A surface crowded with acidic and basic side chains offers a binder many polar partners but little hydrophobic area, and any charge buried there must be compensated for the water it loses. This was the problem posed to a nanobody by a site on eukaryotic translation initiation factor 6. All binding effects described here came from a model that predicts structures, and neither they nor the structures were measured in a laboratory.

Target sequence: MALRCQFESCNDIGVFTKLTNAYCLVGIGATANFYSLIEAELAEVIPVIHCTIGGLRIVGRCTVGNRHGLLVPESTTDLELQHIRNSLPDSVDIRRVDERLSALGNVIAVNDHVALVHAEISQATEKALVEVLKVEVFRMSLGQHALIGSTTDP

Starting nanobody: QVQLVESGGGLVQAGGSLRLSCAVSGRTSNVYGSGWFRQAPGKEREFVATIRYLDGRTLYADSVKGRFTISRDTAKNMVFLQMNSLKIEDTALYYCAVVLRLTAKPPTSESEYDYWGQGTQVTVSS

Predicted structure:
Amino acid sequence: MALRCQFESCNDIGVFTKLTNAYCLVGIGATANFYSLIEAELAEVIPVIHCTIGGLRIVGRCTVGNRHGLLVPESTTDLELQHIRNSLPDSVDIRRVDERLSALGNVIAVNDHVALVHAEISQATEKALVEVLKVEVFRMSLGQHALIGSTTDP
Amino acid sequence: QVQLVESGGGLVQAGGSLRLSCAVSGRTSNVYGSGWFRQAPGKEREFVATIRYLDGRTLYADSVKGRFTISRDTAKNMVFLQMNSLKIEDTALYYCAVVLRLTAKPPTSESEYDYWGQGTQVTVSS
């Protein structure tokens, strides 16, 4: 039960992947035996997109996303955007954001309904979370983190 | 953070042509597309045309297909609506708008657009 909740809440399996309920990003050349098994299973259910973000393979750390959207850093190139756009489902919107605090995946935890964010993320990033990812945003003081799916909901 | 100013409206006879311009200024690096909408007196604002910047893909309302052309000048941050074969029913206040999201298709719903101009009046007379 807890593992399914973690998958449904768009967890970051590693810094080289971004798994959501509608797509999965995988850094080019980041495939391991474990990721190969997951990729084979997911390719029949949701798109698996091999890409880079700003030329980097750490797509899970660089991005935040859910079934409604994908936020990418300002360093994401137009070629990367075009590839990702062409591979994503039509229901998923993309937006560049300039978050100066840290890489998006370091400061934002999100599922399809809510985002838990560091208190110091910019208002522009918060607006993008609401508008593109369709989530309610909860700011936390520094050092406070809650794992989505670590709580036992009835 | 993005400002839009429409121009080029005016009075024109039916069958004539008019070219609307939209100057987009401010923080334009996040603009992924532009659209034109119009509102006739007593009616809801309706979609006219849209263009996605990344690949130039366009969509048009059925009522204007073949008569109107949307285009942009990237260097000048200008968006245009060329309106040919104008009809009396094209009389409306025309708005340009921009979108800050890269969508799968160029957006045609006004709720998908983030910033709007104040509009320019087009009046078509017989």
């Amino acid at each position: 039960m807890a593992l399914r909740c973690q998958f449904e809440s768009c967890n970051d399996i590693g810094v080289f992947t971004k798994l959501t309920n509608a797509y999965c990003l995988v850094g080019i050349g980041a495939t391991a035996n474990f990721y190969s098994l997951i990729e084979a299973e997911l390719a029949e259910v949701i798109p698996v997109i091999h890409c880079t973000i700003g030329g980097l393979r750490i797509v899970g750390r660089c991005t935040v996303g859910n079934r409604h959207g994908l936020l990418v850093p300002e360093s994401t190139t137009d070629l990367e955007l075009q590839h990702i756009r062409n591979s994503l489902p039509d229901s998923v919107d993309i937006r560049r954001v300039d978050e100066r605090l840290s890489a998006l995946g370091n400061v934002i935890a999100v599922n399809d309904h809510v985002a838990l964010v560091h208190a110091e993320i910019s208002q522009a990033t918060e607006k993008a979370l609401v508008e593109v990812l369709k989530v309610e945003v909860f700011r936390m003081s520094l050092g406070q983190h809650a794992l989505i799916g670590s709580t036992t909901d009835p | 953070q993005v400002q839009l100013v429409e121009s080029g409206g005016g009075l024109v006879q039916a069958g004539g042509s008019l070219r609307l311009s939209c100057a987009v200024s401010g923080r334009t690096s996040n603009v992924y597309g532009s659209g034109w909408f119009r509102q006739a007196p007593g009616k809801e604002r309706e979609f006219v045309a849209t263009i996605r910047y990344l690949d130039g893909r366009t969509l048009y309302a059925d009522s204007v297909k073949g008569r109107f052309t949307i285009s942009r000048d990237t260097a000048k941050n200008m968006v245009f609506l060329q309106m040919n074969s104008l009809k009396i029913e094209d009389t409306a206040l025309y708005y340009c708008a921009v979108v800050l999201r890269l969508t799968a298709k160029p957006p045609t719903s006004e709720s998908e657009y983030d910033y709007w101009g104040q509009g320019t009046q087009v009046t078509v007379s017989s």

Residues were numbered sequentially along each chain, without an antibody scheme. Each mutant was built on and compared with the working design, the best one up to that point.

The first mutant combined S29->A in CDR1 with R101->L in CDR3. S29 had grazed target R96, while R101 had formed a salt bridge with target D93 and rested against V132. Predicted binding after these swaps was far worse than that of the starting design. The mutant could not be placed reliably on the target. Loss of the salt bridge was a plausible cause, although the swaps were not separated.

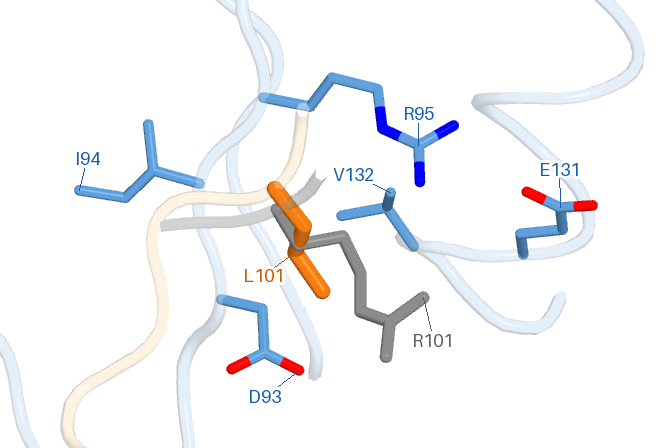
R101->L beside target D93, E131 and V132, with the old side chain gray, the new one orange and target residues blue. Here and below, any dashes link polar atoms that lie close in one sampled model; the text goes by what most predictions agree on, which may be fewer bonds.

The swaps L54->H in CDR2 and L100->D in CDR3 replaced two leucines, the first lying against target D78 and Q82 and the second against R95. Modelling suggested much poorer binding. No dependable pose emerged. Either polar replacement may have given up useful nonpolar contact, even though aspartate could in principle pair with arginine.

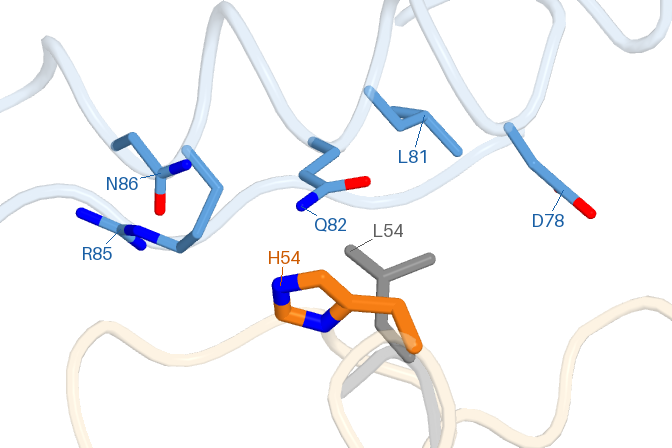
L54->H near target D78, L81 and Q82.

R101->E reversed the charge of the binder residue that touched target D93 and V132. Of the two, the working design was predicted to be the better binder by far. The mutant had no convincing bound position, probably because a carboxylate facing D93 turned attraction into repulsion.

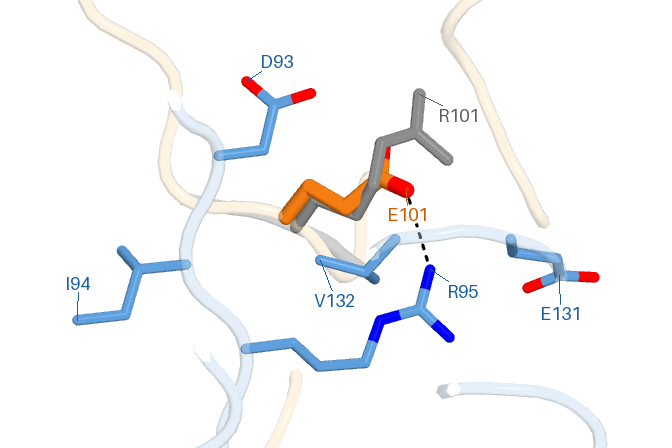
R101->E near target D93, E131 and V132.

L100->M altered the CDR3 residue leaning on target R95. With this swap, engagement of the target was expected to improve, and the mutant became the working design. M100 made a backbone hydrogen bond to R95. Its unbranched, still nonpolar side chain may have let the loop settle more comfortably against the target strand.

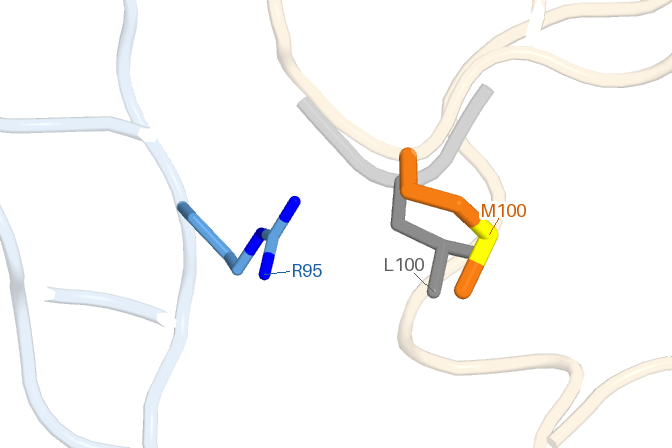
L100->M beside target R95.

L54->P and D55->Q changed neighbours in CDR2, where L54 had contacted D78, L81 and Q82 on a target helix and D55 had only brushed Q82. The mutant was predicted to hold the target far less well than the working design. Its placement was uncertain. Proline restricts the backbone and might have distorted the loop, though glutamine could also have contributed.

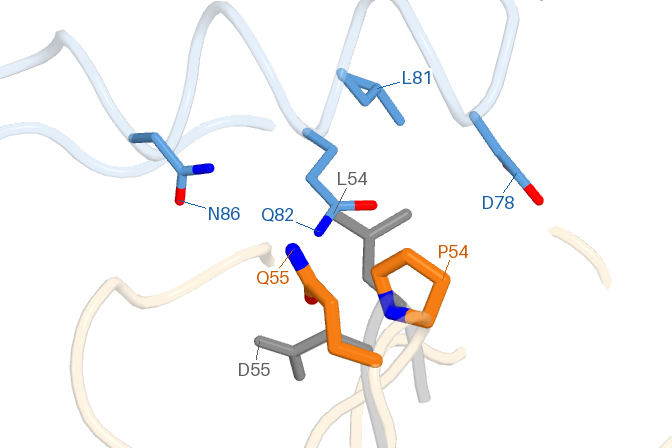
L54->P and D55->Q, overlaid on the earlier design's pose, near target D78, L81 and Q82.

N30->L and Y32->M were made together in CDR1. N30 had skimmed target E74 and R96, whereas Y32 had lain against R95 and hydrogen-bonded to the backbone of R96. The pair left the binder with tighter predicted binding, and both swaps were kept. L30 now rested on target E74 and R96, and M32 on L81 and R96. Binder R27 gained salt bridges to E74 and D98, and binder R52 no longer sat close to the like-charged target R85. These gains apparently outweighed the loss of the Y32 and M100 hydrogen bonds and of the contact between R101 and target V132, but neither swap could be credited alone.

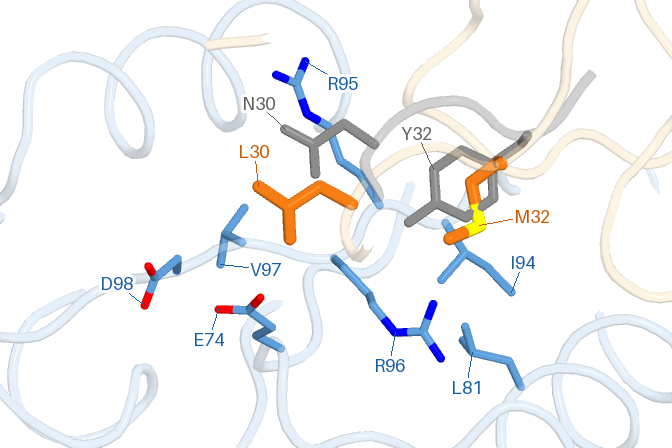
N30->L and Y32->M among target E74, L81, R95 and R96.

The next mutant carried R27->L and L102->Q. R27 had bridged target E74 and D98, while L102 in CDR3 had nestled against R85 and I94 and made backbone hydrogen bonds with both. Computed binding was far worse than that of the working design. No trustworthy complex was obtained. Removing the salt bridges, placing a polar amide against I94, or both could have been responsible.

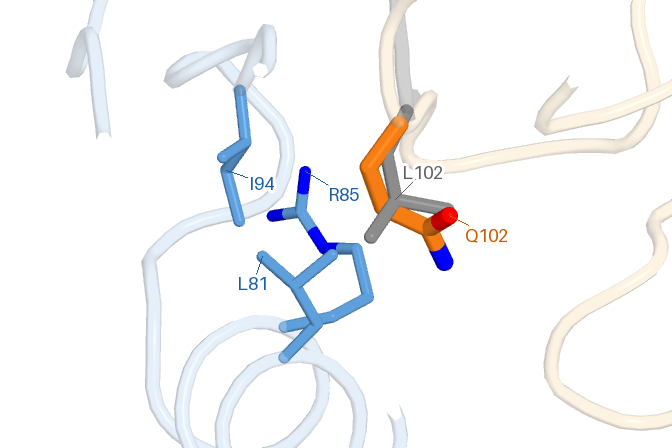
L102->Q, overlaid on the earlier design's pose, near target L81, R85 and I94.

M32->T shortened the CDR1 side chain that touched target L81 and R96. The calculation pointed to poorer binding. T32 kept no consistent contact with the target, suggesting that a short, branched side chain lacked the reach of methionine or tyrosine.

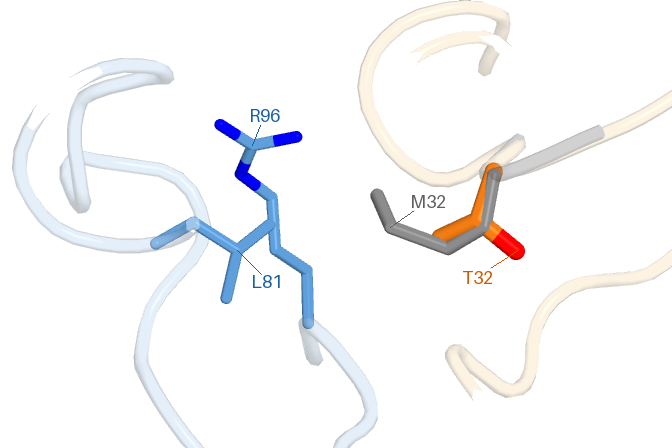
M32->T near target L81 and R96.

L54->V and D55->N changed the CDR2 leucine that met target D78, L81 and Q82 and the aspartate at the fringe of Q82. Between this mutant and the working design, the prediction favored the mutant, which was carried forward. V54 retained the leucine's partners, N55 lay against Q82 and hydrogen-bonded to it, and binder M32 added contact with target R95. A neutral amide, able to donate as well as accept hydrogen bonds, may have suited Q82, although its effect was not separated from that of valine.

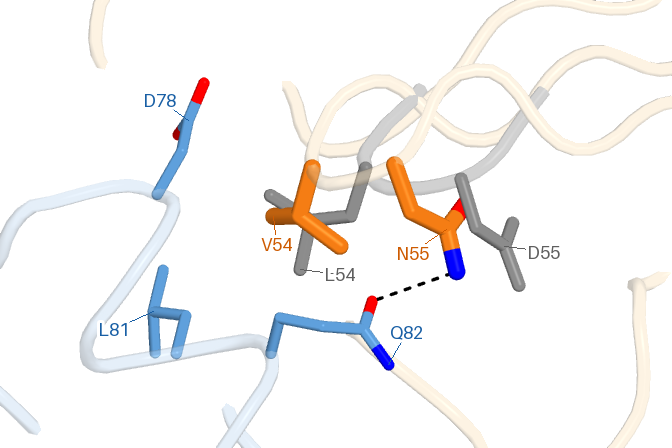
L54->V and D55->N beside target D78, L81 and Q82.

R27->T replaced the CDR1 arginine that paired with target E74 and D98 while lying near target R100. Engagement was expected to be severely impaired. T27 found no lasting partner, and binder S29 lost its backbone hydrogen bond to target R96. This single swap implied that arginine's reach and charge were worth more than any repulsion from R100, consistent with the earlier mutant containing R27->L.

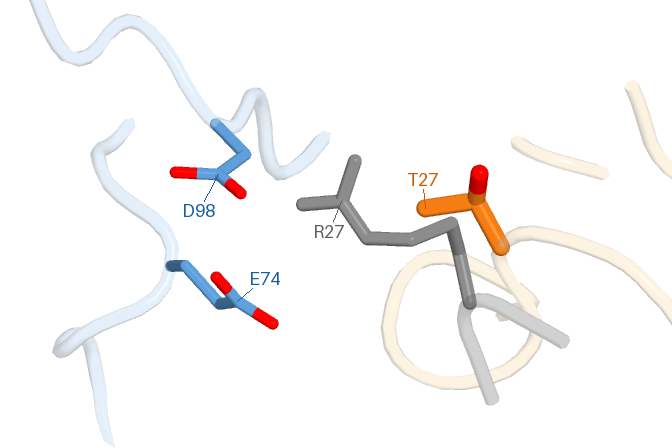
R27->T near target E74 and D98.

R52->K was paired with V54->L in CDR2. R52 had made only glancing contact with target R85, and V54 had sat against D78, L81 and Q82. In the model, this mutant adhered far less well than the working design. K52 had no stable target contact, L54 touched D78 and L81 but not Q82, and binder M32 lost target R95. Leucine had been accommodated at position 54 before, and these modest changes did not readily explain so large a decline.

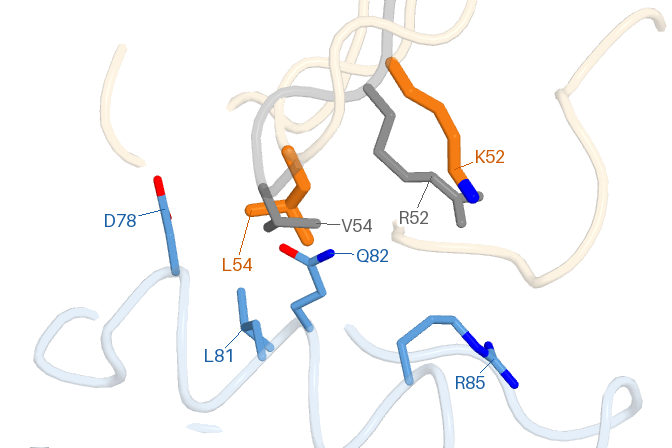
R52->K and V54->L near target D78, L81, Q82 and R85.

S29->W in CDR1 came with T103->N in CDR3. S29 had hydrogen-bonded to target E74 and made a backbone hydrogen bond to R96, while T103 had rested on D93. The swaps were predicted to leave the binder much more loosely bound. W29 hydrogen-bonded to E74 and D98, but binder L30 lost its contact with E74, and N103 only grazed target R85 and D93. Binder R27 also ceased to lie near target R100. The bulky indole may have disturbed CDR1, or asparagine may have loosened CDR3; the contacts did not settle which.

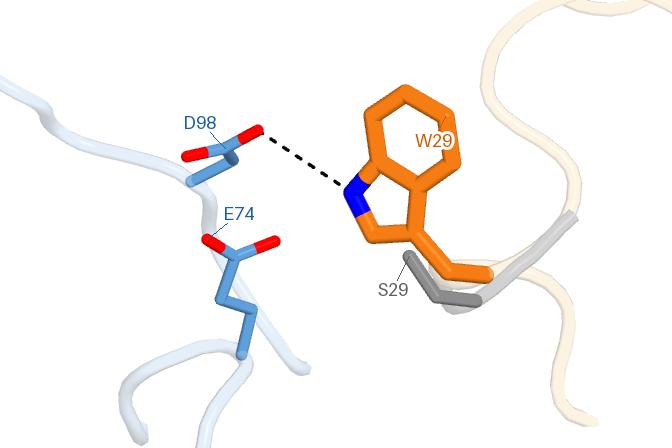
S29->W beside target E74 and D98.

N55->W replaced the CDR2 amide that hydrogen-bonded to target Q82. Modelled binding fell far below that of the working design. W55 lay against target Q82 and R85 without the hydrogen bond, so added bulk was apparently a poor substitute for a small polar partner.

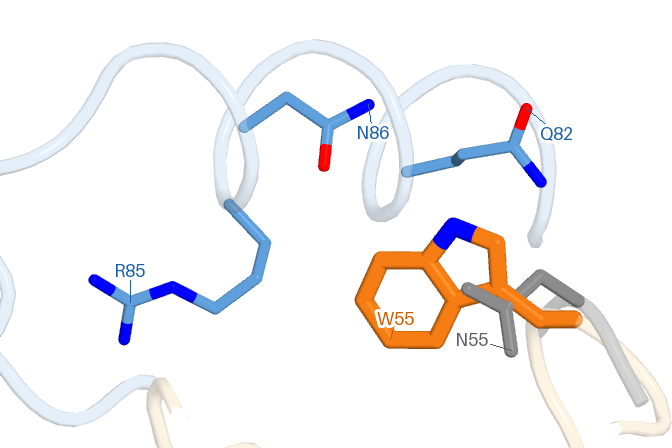
N55->W near target Q82, R85 and N86.

T103->S removed a methyl group from the CDR3 residue resting on target D93. The prediction suggested essentially unchanged binding, and T103 was retained. S103 hydrogen-bonded to D93, which may have offset the lost packing.

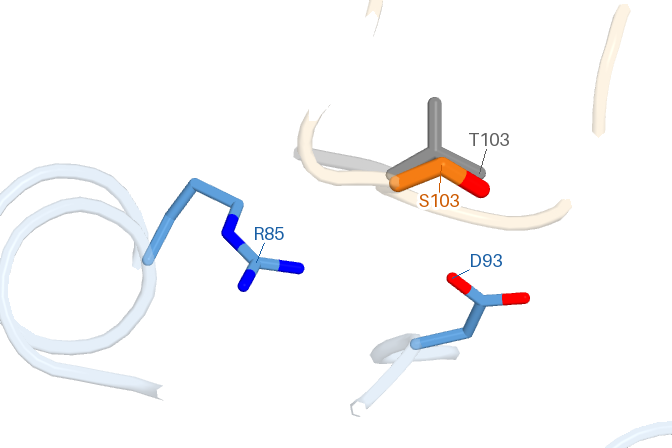
T103->S near target R85 and D93.

L30->I moved the branch point of the CDR1 side chain that contacted target E74 and R96. Of the two, the working design was the better predicted binder. I30 touched only R96, binder R27 lost its packing against target D98, and binder S29 lost its backbone hydrogen bond to R96. Branching next to the backbone may have shifted the surrounding loop.

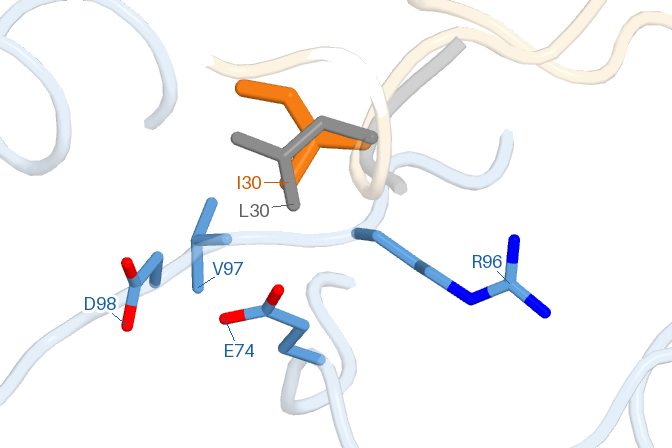
L30->I among target E74, R96 and D98.

The best design overall carried N30->L, Y32->M, L54->V, D55->N and L100->M. It was predicted to bind far better than the starting nanobody, with a confidently modelled interface.

Final nanobody: QVQLVESGGGLVQAGGSLRLSCAVSGRTSLVMGSGWFRQAPGKEREFVATIRYVNGRTLYADSVKGRFTISRDTAKNMVFLQMNSLKIEDTALYYCAVVMRLTAKPPTSESEYDYWGQGTQVTVSS

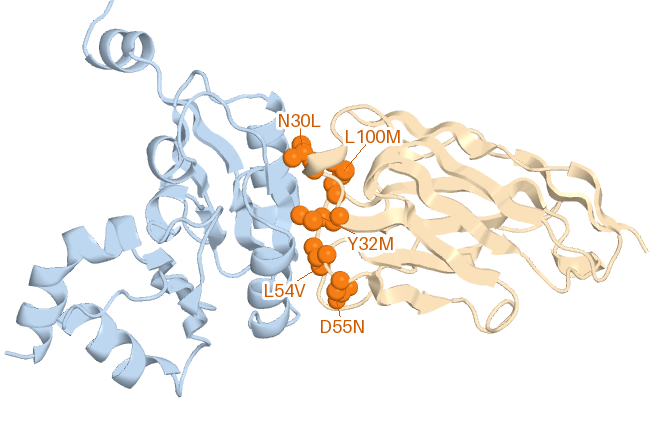
The final complex, with the target pale blue, the binder pale orange and side chains that differ from the start as orange spheres.

Taken together, the predictions favored a binder with arginine at position 27, facing target E74 and D98, and at 101, facing D93. They also favored nonpolar side chains of suitable shape: leucine at 30 against target E74 and R96, methionine at 32 reaching L81, R95 and R96, and methionine at 100 along R95. At the target helix, the preferred binder pair was V54 and N55, combining compact packing with a hydrogen bond to Q82. Binder S29 and L102 supplied backbone hydrogen bonds and, like R52, seemed worth keeping, although each was changed only alongside another residue. Position 103 accepted either threonine or serine. The predictions disfavored removing the charge at 27 or reversing it at 101, branching near the backbone at 30 or 32, and tryptophan at 55. Less certainly, since the evidence came from paired swaps, they also argued against tryptophan at 29, proline or histidine at 54, and polar replacements at 100 and 102.